Interviewer: What is the target?

Designer: A GNAT family acetyltransferase from Bacillus wiedmannii, possibly just one domain of it. The binder is a nanobody. All structures and outcomes here are computed predictions, not experimental measurements.

Interviewer: The target sequence is MDAYKVKIDHVEYEVEKTLKETNGYVFLVEFAGGSQWVDEDDTREVLFECDECGRETWVEAGTWALNRGFCYSCNCDYEGG

The starting nanobody is QVQLVESGGGLVQAGGSLRLSCGASGTIFRLAQMGWYRQASGKQRELVASINDEGNTNYADSVKGRFTISRDNAKNTVYLQMNSLKPEDTAVYYCKAIEIYGEYANTYWGQGTQVTVSS

Predicted structure:
């Protein structure tokens, strides 16, 4: 999963790079003063392309859907409903 | 094993200043992004300031112009200079390190130091 944007305090920021950590992601986020690494825990939502259906989607941080790289619909199907 | 140890917290009058320090061991400090976070009683933890390996900084709007983050790579230490302190700055302040290793990231937290700003 490669994120395009994150929301932090209701503001959208561009993501340059996504790395996997043990229990989530870390994003290289563009700020006015230069890019900074931001843990998933410090974000509200992440915009990415679903690994299953290819749909561009916002998913909340800290969810299984995001962990799997799925939109909510595809994650529901993965979990059997 | 990475260890982060904060110091410099305490009780201070409104309008006063404090300097927090965070000493790091067990990491390649010059390559880590360092940050200060705070958590007031009953509230969510929030970012205060961060400084990446190139020295670029980011600040919460509530502390801009009053707080300054800096790093000393020779001493493996990150600092938070806090000026013009207000009662709403009262919180436990935590040091955080994000270590990037190729395609992997590791995050480490300190134990925290209490800052109390009285009226």
């Amino acid at each position: 999963m490669d994120a395009y944007k994150v929301k932090i305090d209701h503001v959208e920021y561009e993501v340059e790079k996504t790395l996997k950590e043990t229990n989530g992601y870390v994003f290289l986020v563009e700020f006015a003063g230069g890019s900074q690494w931001v843990d998933e825990d410090d974000t509200r939502e992440v915009l990415f392309e679903c690994d299953e259906c290819g749909r561009e989607t916002w998913v909340e941080a800290g969810t299984w859907a995001l962990n799997r790289g799925f939109c909510y619909s595809c994650n529901c199907d993965y979990e059997g409903g | 094993q990475v260890q982060l140890v904060e110091s410099g917290g305490g009780l201070v009058q409104a309008g006063g200043s404090l300097r927090l320090s965070c000493g790091a061991s067990g990491t390649i400090f010059r390559l880590a992004q360092m940050g200060w976070y705070r958590q007031a009683s009953g509230k969510q933890r929030e970012l205060v300031a961060s400084i990446n390996d190139e020295g670029n900084t980011n600040y919460a709007d509530s502390v801009k112009g009053r707080f300054t983050i800096s790093r000393d790579n020779a001493k493996n230490t990150v600092y938070l200079q806090m000026n013009s302190l207000k009662p709403e700055d009262t919180a436990v302040y935590y040091c955080k390190a994000i270590e990037i290793y190729g395609e992997y990231a590791n995050t480490y937290w300190g134990q925290g130091t209490q800052v109390t700003v009285s009226s």

Where does it sit?

Designer: Mainly on the target's strands, around Leu19, Val26, Gln36, Trp37 and Asp39, reaching Glu21 and Phe31 in loops and Asp42 in a helix. Numbering is sequential along each chain, not an antibody scheme. Each variant is built on the incumbent, the best design so far, and compared with it.

Interviewer: How does Ile100Asn fare? That CDR3 isoleucine rests against the target's Leu19 and Trp37.

Designer: The modelled interaction gets weaker. Asparagine reaches the same residues, and binder Ala105 picks up Leu19, but a polar amide probably suits this greasy patch poorly.

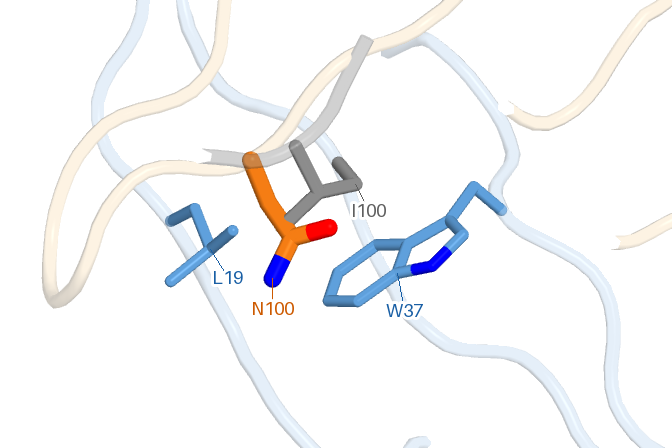
Ile100Asn beside target Leu19 and Trp37, with the old side chain gray, the new one orange and target residues blue. In every panel, a dashed line is a polar contact in that particular model; the text goes by what most predictions agree on, which may be fewer bonds.

Interviewer: What about Asn58Thr/Thr107Pro? Asn58 in CDR2 lies against target Phe31 and Gln36, while Thr107 in CDR3 hydrogen-bonds to Glu21 and Asp39.

Designer: The pair comes out behind in the prediction, with no reliable placement of the binder. Proline lacks threonine's hydroxyl and backbone NH, which could matter, but either mutation might be responsible.

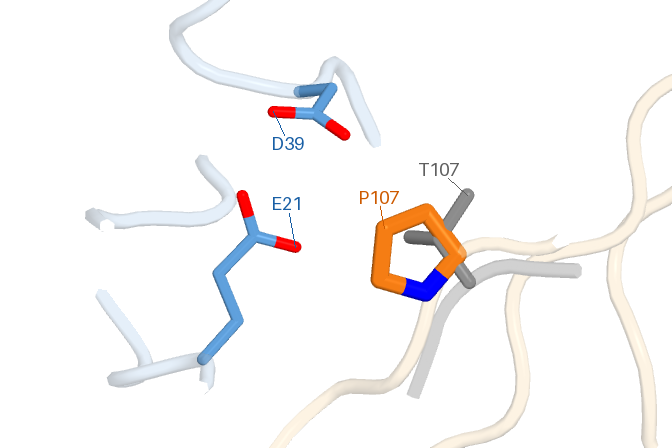
Thr107Pro with target Glu21 and Asp39.

Interviewer: And Asn58Gln, at that same contact with Phe31 and Gln36?

Designer: The prediction is essentially unchanged. Glutamine meets the same target residues, so a longer amide seems to offer nothing new.

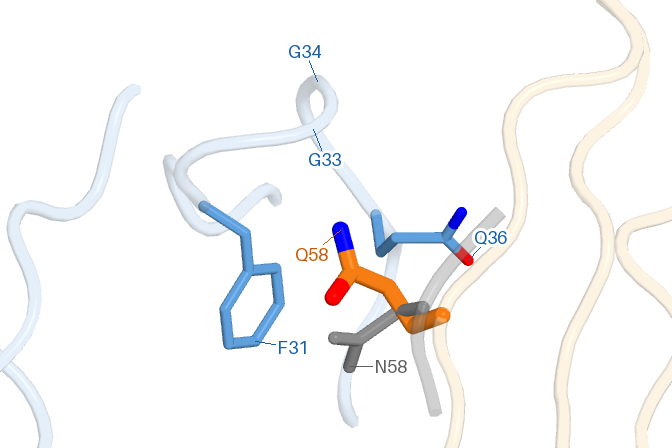
Asn58Gln with target Phe31, Gly33, Gly34 and Gln36.

Interviewer: Ile51Val changes a CDR2 residue that only grazes target Gln36. What happens?

Designer: It comes out level. Valine is just as peripheral, so the missing carbon probably contributes little to the interface.

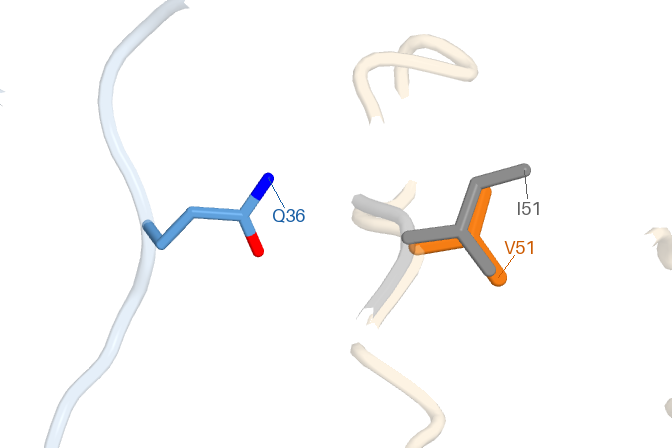
Ile51Val near target Gln36.

Interviewer: How about Ile100Val, back against the target's Leu19 and Trp37?

Designer: The modelled interaction holds steady, and Ile100 stays. Valine keeps both partners. Set beside asparagine, it suggests that nonpolar character matters more here than exact size.

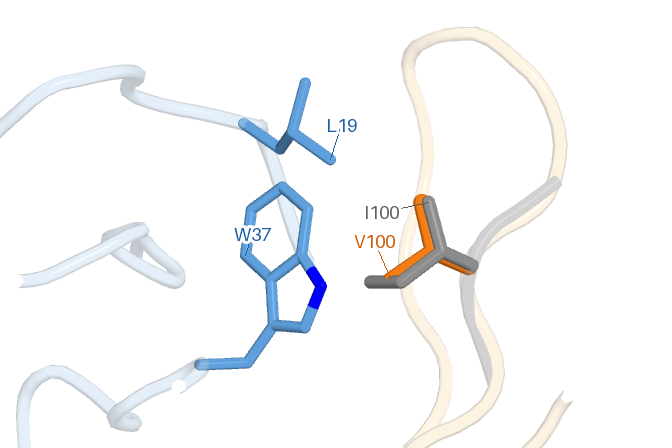
Ile100Val with target Leu19 and Trp37.

Interviewer: Then Asn56Asp/Thr107Ile? The backbone of CDR2's Asn56 bonds to target Gln36, and Thr107 has its hydrogen bonds to Glu21 and Asp39.

Designer: Together they are predicted to stabilize the complex, and both enter the incumbent. Asp56 keeps the backbone bond. Ile107 gives up hydrogen bonding and nestles against the target's Glu21, Val26 and Asp39. Covering Val26 may help, though this variant cannot divide the credit.

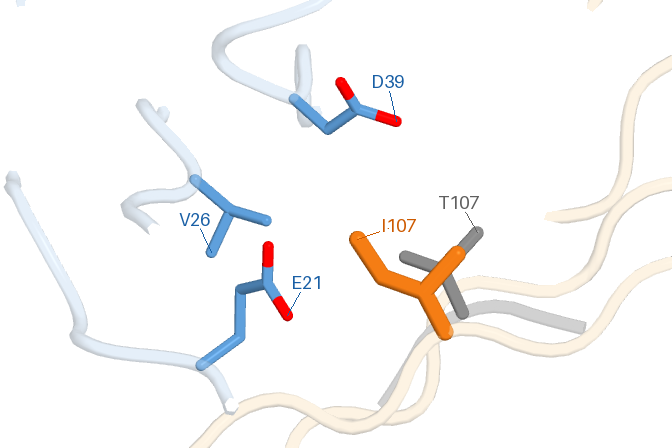
Thr107Ile with target Glu21, Val26 and Asp39.

Interviewer: What does Ala105Leu do? In the incumbent, this CDR3 alanine touches target Val26 and pairs backbone to backbone with Lys20.

Designer: The modelled interaction gets much weaker, and no dependable binding position emerges. With the backbones so close, there is probably no room for leucine.

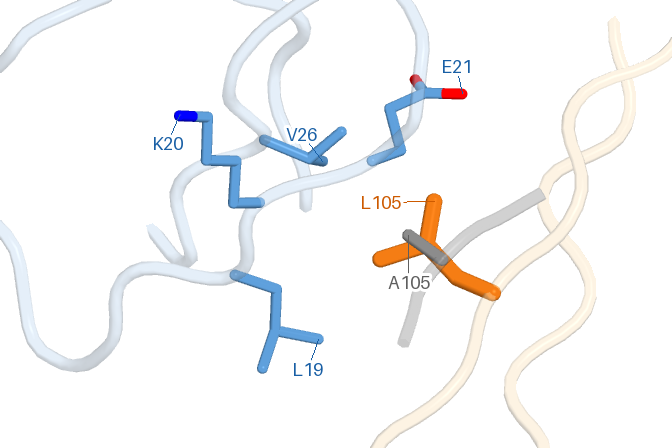
Ala105Leu with target Leu19, Lys20, Glu21 and Val26.

Interviewer: And Ile98Val, where CDR3 leans on the target's Trp37?

Designer: That is predicted to destabilize the complex. Valine still touches Trp37 but may fill the space less completely. The same trimming is tolerated at binder position 100, so the two are not equivalent.

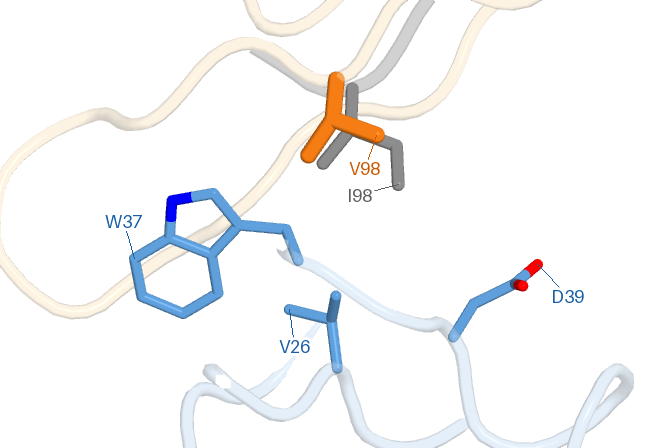
Ile98Val with target Val26, Trp37 and Asp39.

Interviewer: Tyr104Trp alters a CDR3 residue that just brushes target Leu19 and Lys20. Does it matter?

Designer: Hardly at all in the prediction, and Tyr104 remains. Tryptophan settles against Lys20, but extra contact at the rim apparently adds little.

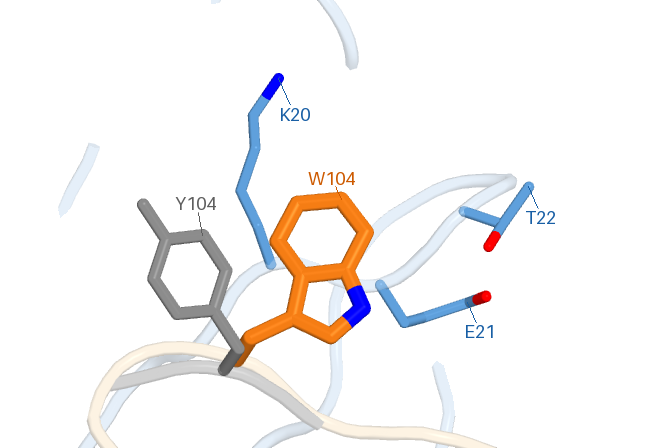
Tyr104Trp with target Lys20, Glu21 and Thr22.

Interviewer: What of Phe29Tyr? That CDR1 residue has no consistent contact with the target.

Designer: It comes out ahead in the prediction and is carried forward. Tyrosine makes no lasting contact either. Elsewhere, binder Ala32 now meets Trp37, Ile98 reaches Val26 and Val38, and Ser50 loses its hydrogen bond to Gln36. The loops may settle differently, but any such explanation is indirect.

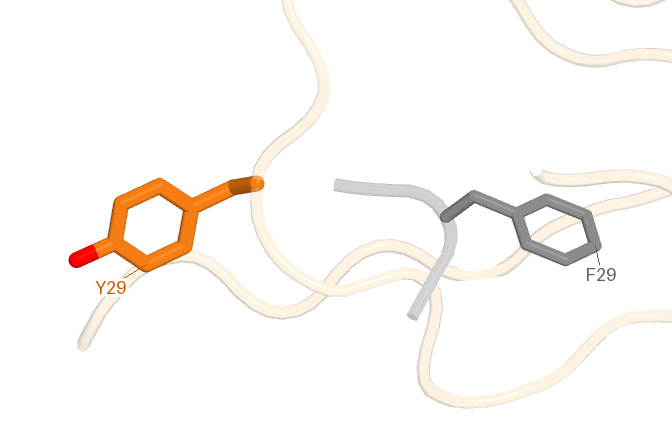
Phe29Tyr, with the old binder laid onto the new pose and no target residue close enough to draw.

Interviewer: How does Tyr104Lys/Ala105Asn turn out? Tyr104 skims target Leu19 and Lys20, and Ala105 has its Lys20 backbone bond and Val26 contact.

Designer: It falls far behind in the prediction, without a trustworthy docking arrangement. Crowding at binder position 105 would fit the leucine result, although Lys104 could also contribute.

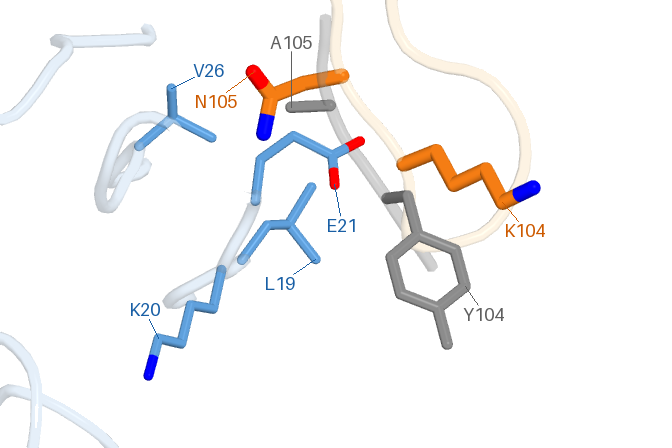
Tyr104Lys/Ala105Asn with target Leu19, Lys20, Glu21 and Val26.

Interviewer: And Gln33Tyr? This CDR1 glutamine lies against target Gln36 and Trp37, hydrogen-bonding to Gln36 and to the Trp37 backbone.

Designer: It is predicted to destabilize the complex severely. Tyrosine retains only packing against Gln36, and binder Asp56 loses its backbone bond to that residue too. A bulky ring probably cannot replace an amide that both donates and accepts hydrogen bonds along the strand.

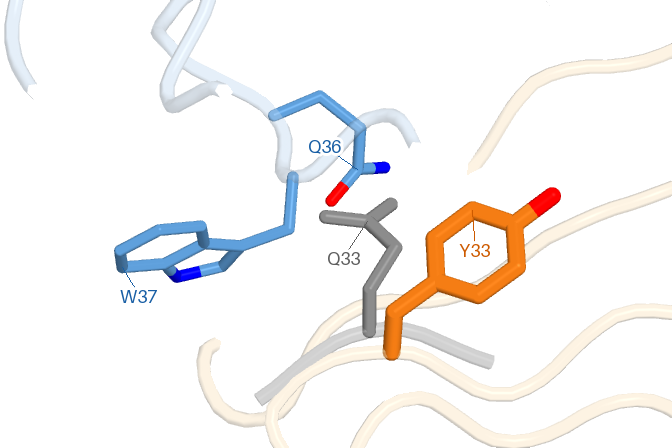
Gln33Tyr with target Gln36 and Trp37.

Interviewer: What about Ile107Asn, where isoleucine sits against the target's Glu21, Val26 and Asp39?

Designer: The modelled interaction gets weaker. Asparagine hydrogen-bonds to Glu21 and Asp39, binder Ser50 regains its Gln36 bond, and Lys96 presses against Asp39, but this position loses Val26. Nonpolar packing seems worth more here than polar bonds that must compete with water.

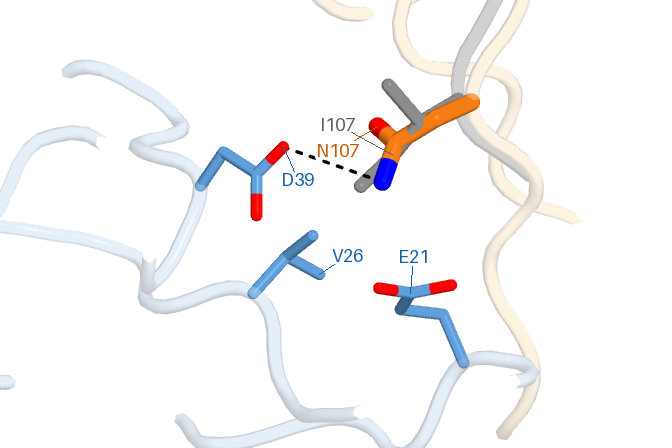
Ile107Asn with target Glu21, Val26 and Asp39.

Interviewer: Lys96Glu/Glu103Trp changes CDR3 in two places. Lys96 forms salt bridges with target Asp39 and Asp42, while Glu103 scarcely reaches Leu19 and Lys20. What follows?

Designer: The modelled interaction gets far weaker, and the binder adopts a different pose. Glu96 has no stable partner, while Trp103 lies against the target's Gly62, Thr63 and Trp64, bonding backbone to backbone with Trp64. Repulsion from the aspartates is a plausible cause, but the mutations are not separated.

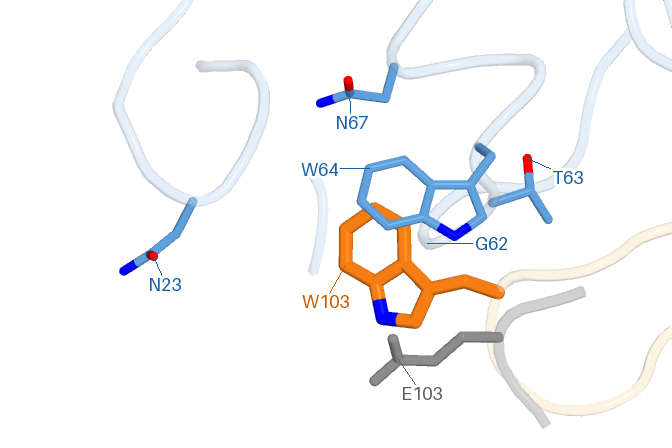
Glu103Trp with target Asn23, Gly62, Thr63, Trp64 and Asn67, the old binder laid onto the new pose.

Interviewer: And Ala32Gly/Thr57Leu? Ala32 in CDR1 touches target Trp37, and Thr57 in CDR2 is at the fringe of Gln36.

Designer: The prediction is about even, so neither is kept. Glycine largely lets go of Trp37, while Leu57's backbone bonds to Gln36. Binder Ser50 also bonds to Gln36, and Ala105 gains Leu19. Losses and gains may cancel.

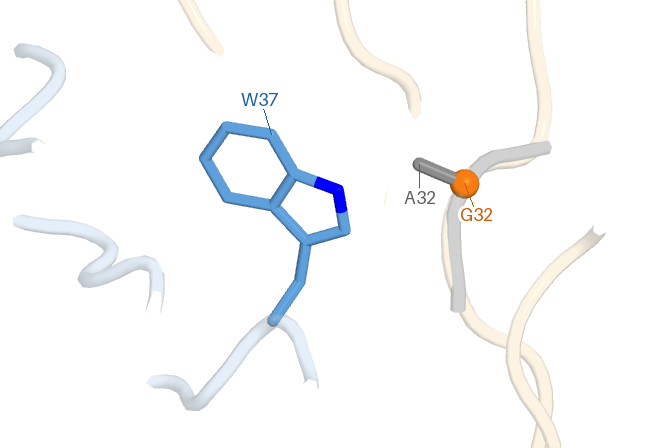
Ala32Gly beside target Trp37.

Interviewer: What does Ala32Val do at that same Trp37 contact?

Designer: It comes out behind in the prediction, although valine still touches Trp37 and binder Ser50 recovers its Gln36 bond. The contacts don't explain this, but a branched side chain may fit awkwardly.

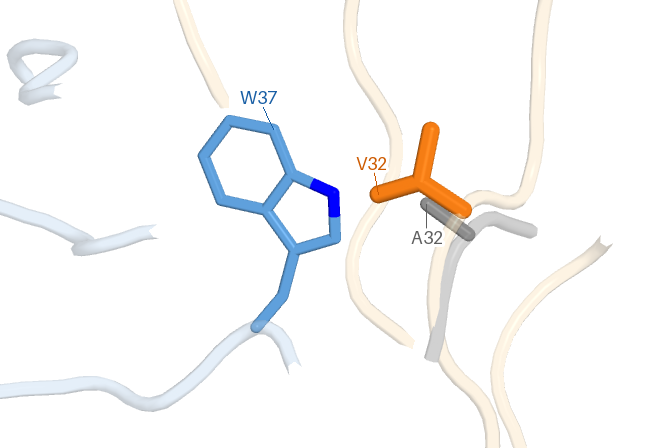
Ala32Val beside target Trp37.

Interviewer: How does Asn58Leu fare? In the incumbent, Asn58 now only glances off target Gln36.

Designer: The modelled interaction gets stronger, and the mutation is kept. Leucine lies against both Phe31 and Gln36. Glutamine reaches them too in an earlier background without benefit, so the gain probably comes from placing a hydrophobic side chain beside the aromatic ring.

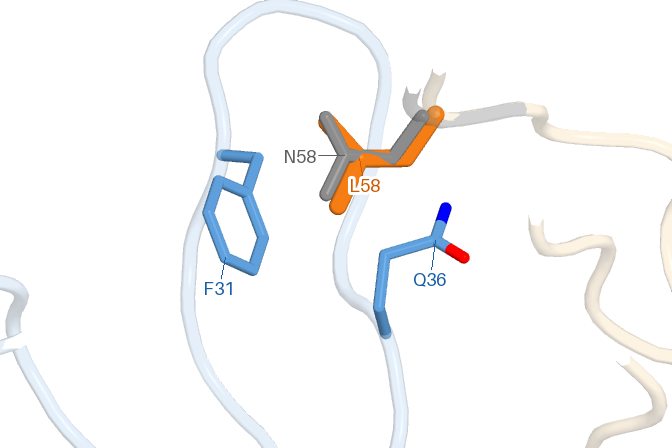
Asn58Leu with target Phe31 and Gln36.

Interviewer: Which design is best overall?

Designer: The one carrying Phe29Tyr/Asn56Asp/Asn58Leu/Thr107Ile. It comes out far ahead of the start in the prediction, with a confidently modelled interface.

Its sequence is QVQLVESGGGLVQAGGSLRLSCGASGTIYRLAQMGWYRQASGKQRELVASINDEGDTLYADSVKGRFTISRDNAKNTVYLQMNSLKPEDTAVYYCKAIEIYGEYANIYWGQGTQVTVSS

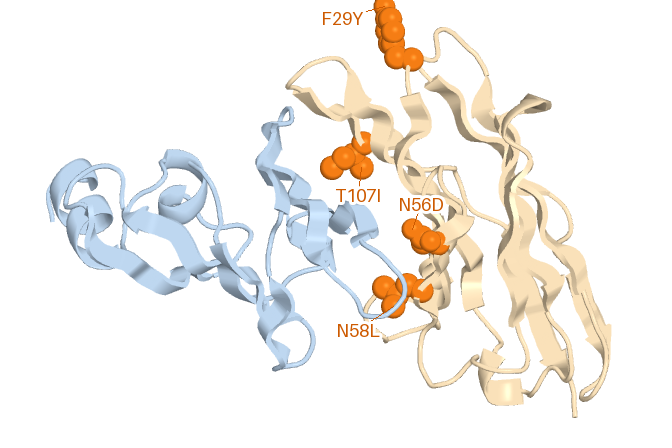
The final complex, with the target pale blue, the binder pale orange and side chains that differ from the start as orange spheres.

Interviewer: So what does this target want from a binder?

Designer: The predictions favor nonpolar side chains over its exposed hydrophobic residues: Ile98 on Trp37, Val26 and Val38, isoleucine or valine at binder position 100 on Leu19 and Trp37, Ile107 by Val26, and Leu58 by Phe31. They also favor Tyr29, apparently indirectly.

Among the polar contacts, they favor Gln33 against the target's Gln36 and Trp37, and probably a positive Lys96 facing Asp39 and Asp42. Binder Tyr37 bonds to Asp42 and Asn52 to the Ser35 backbone, though neither is varied.

The predictions argue for keeping binder positions 32 and 105 small, and against asparagine at 100 or 107, valine at 98 and tyrosine at 33. Proline at 107 and a negative charge at 96 are suspect too, although each appears only alongside another mutation.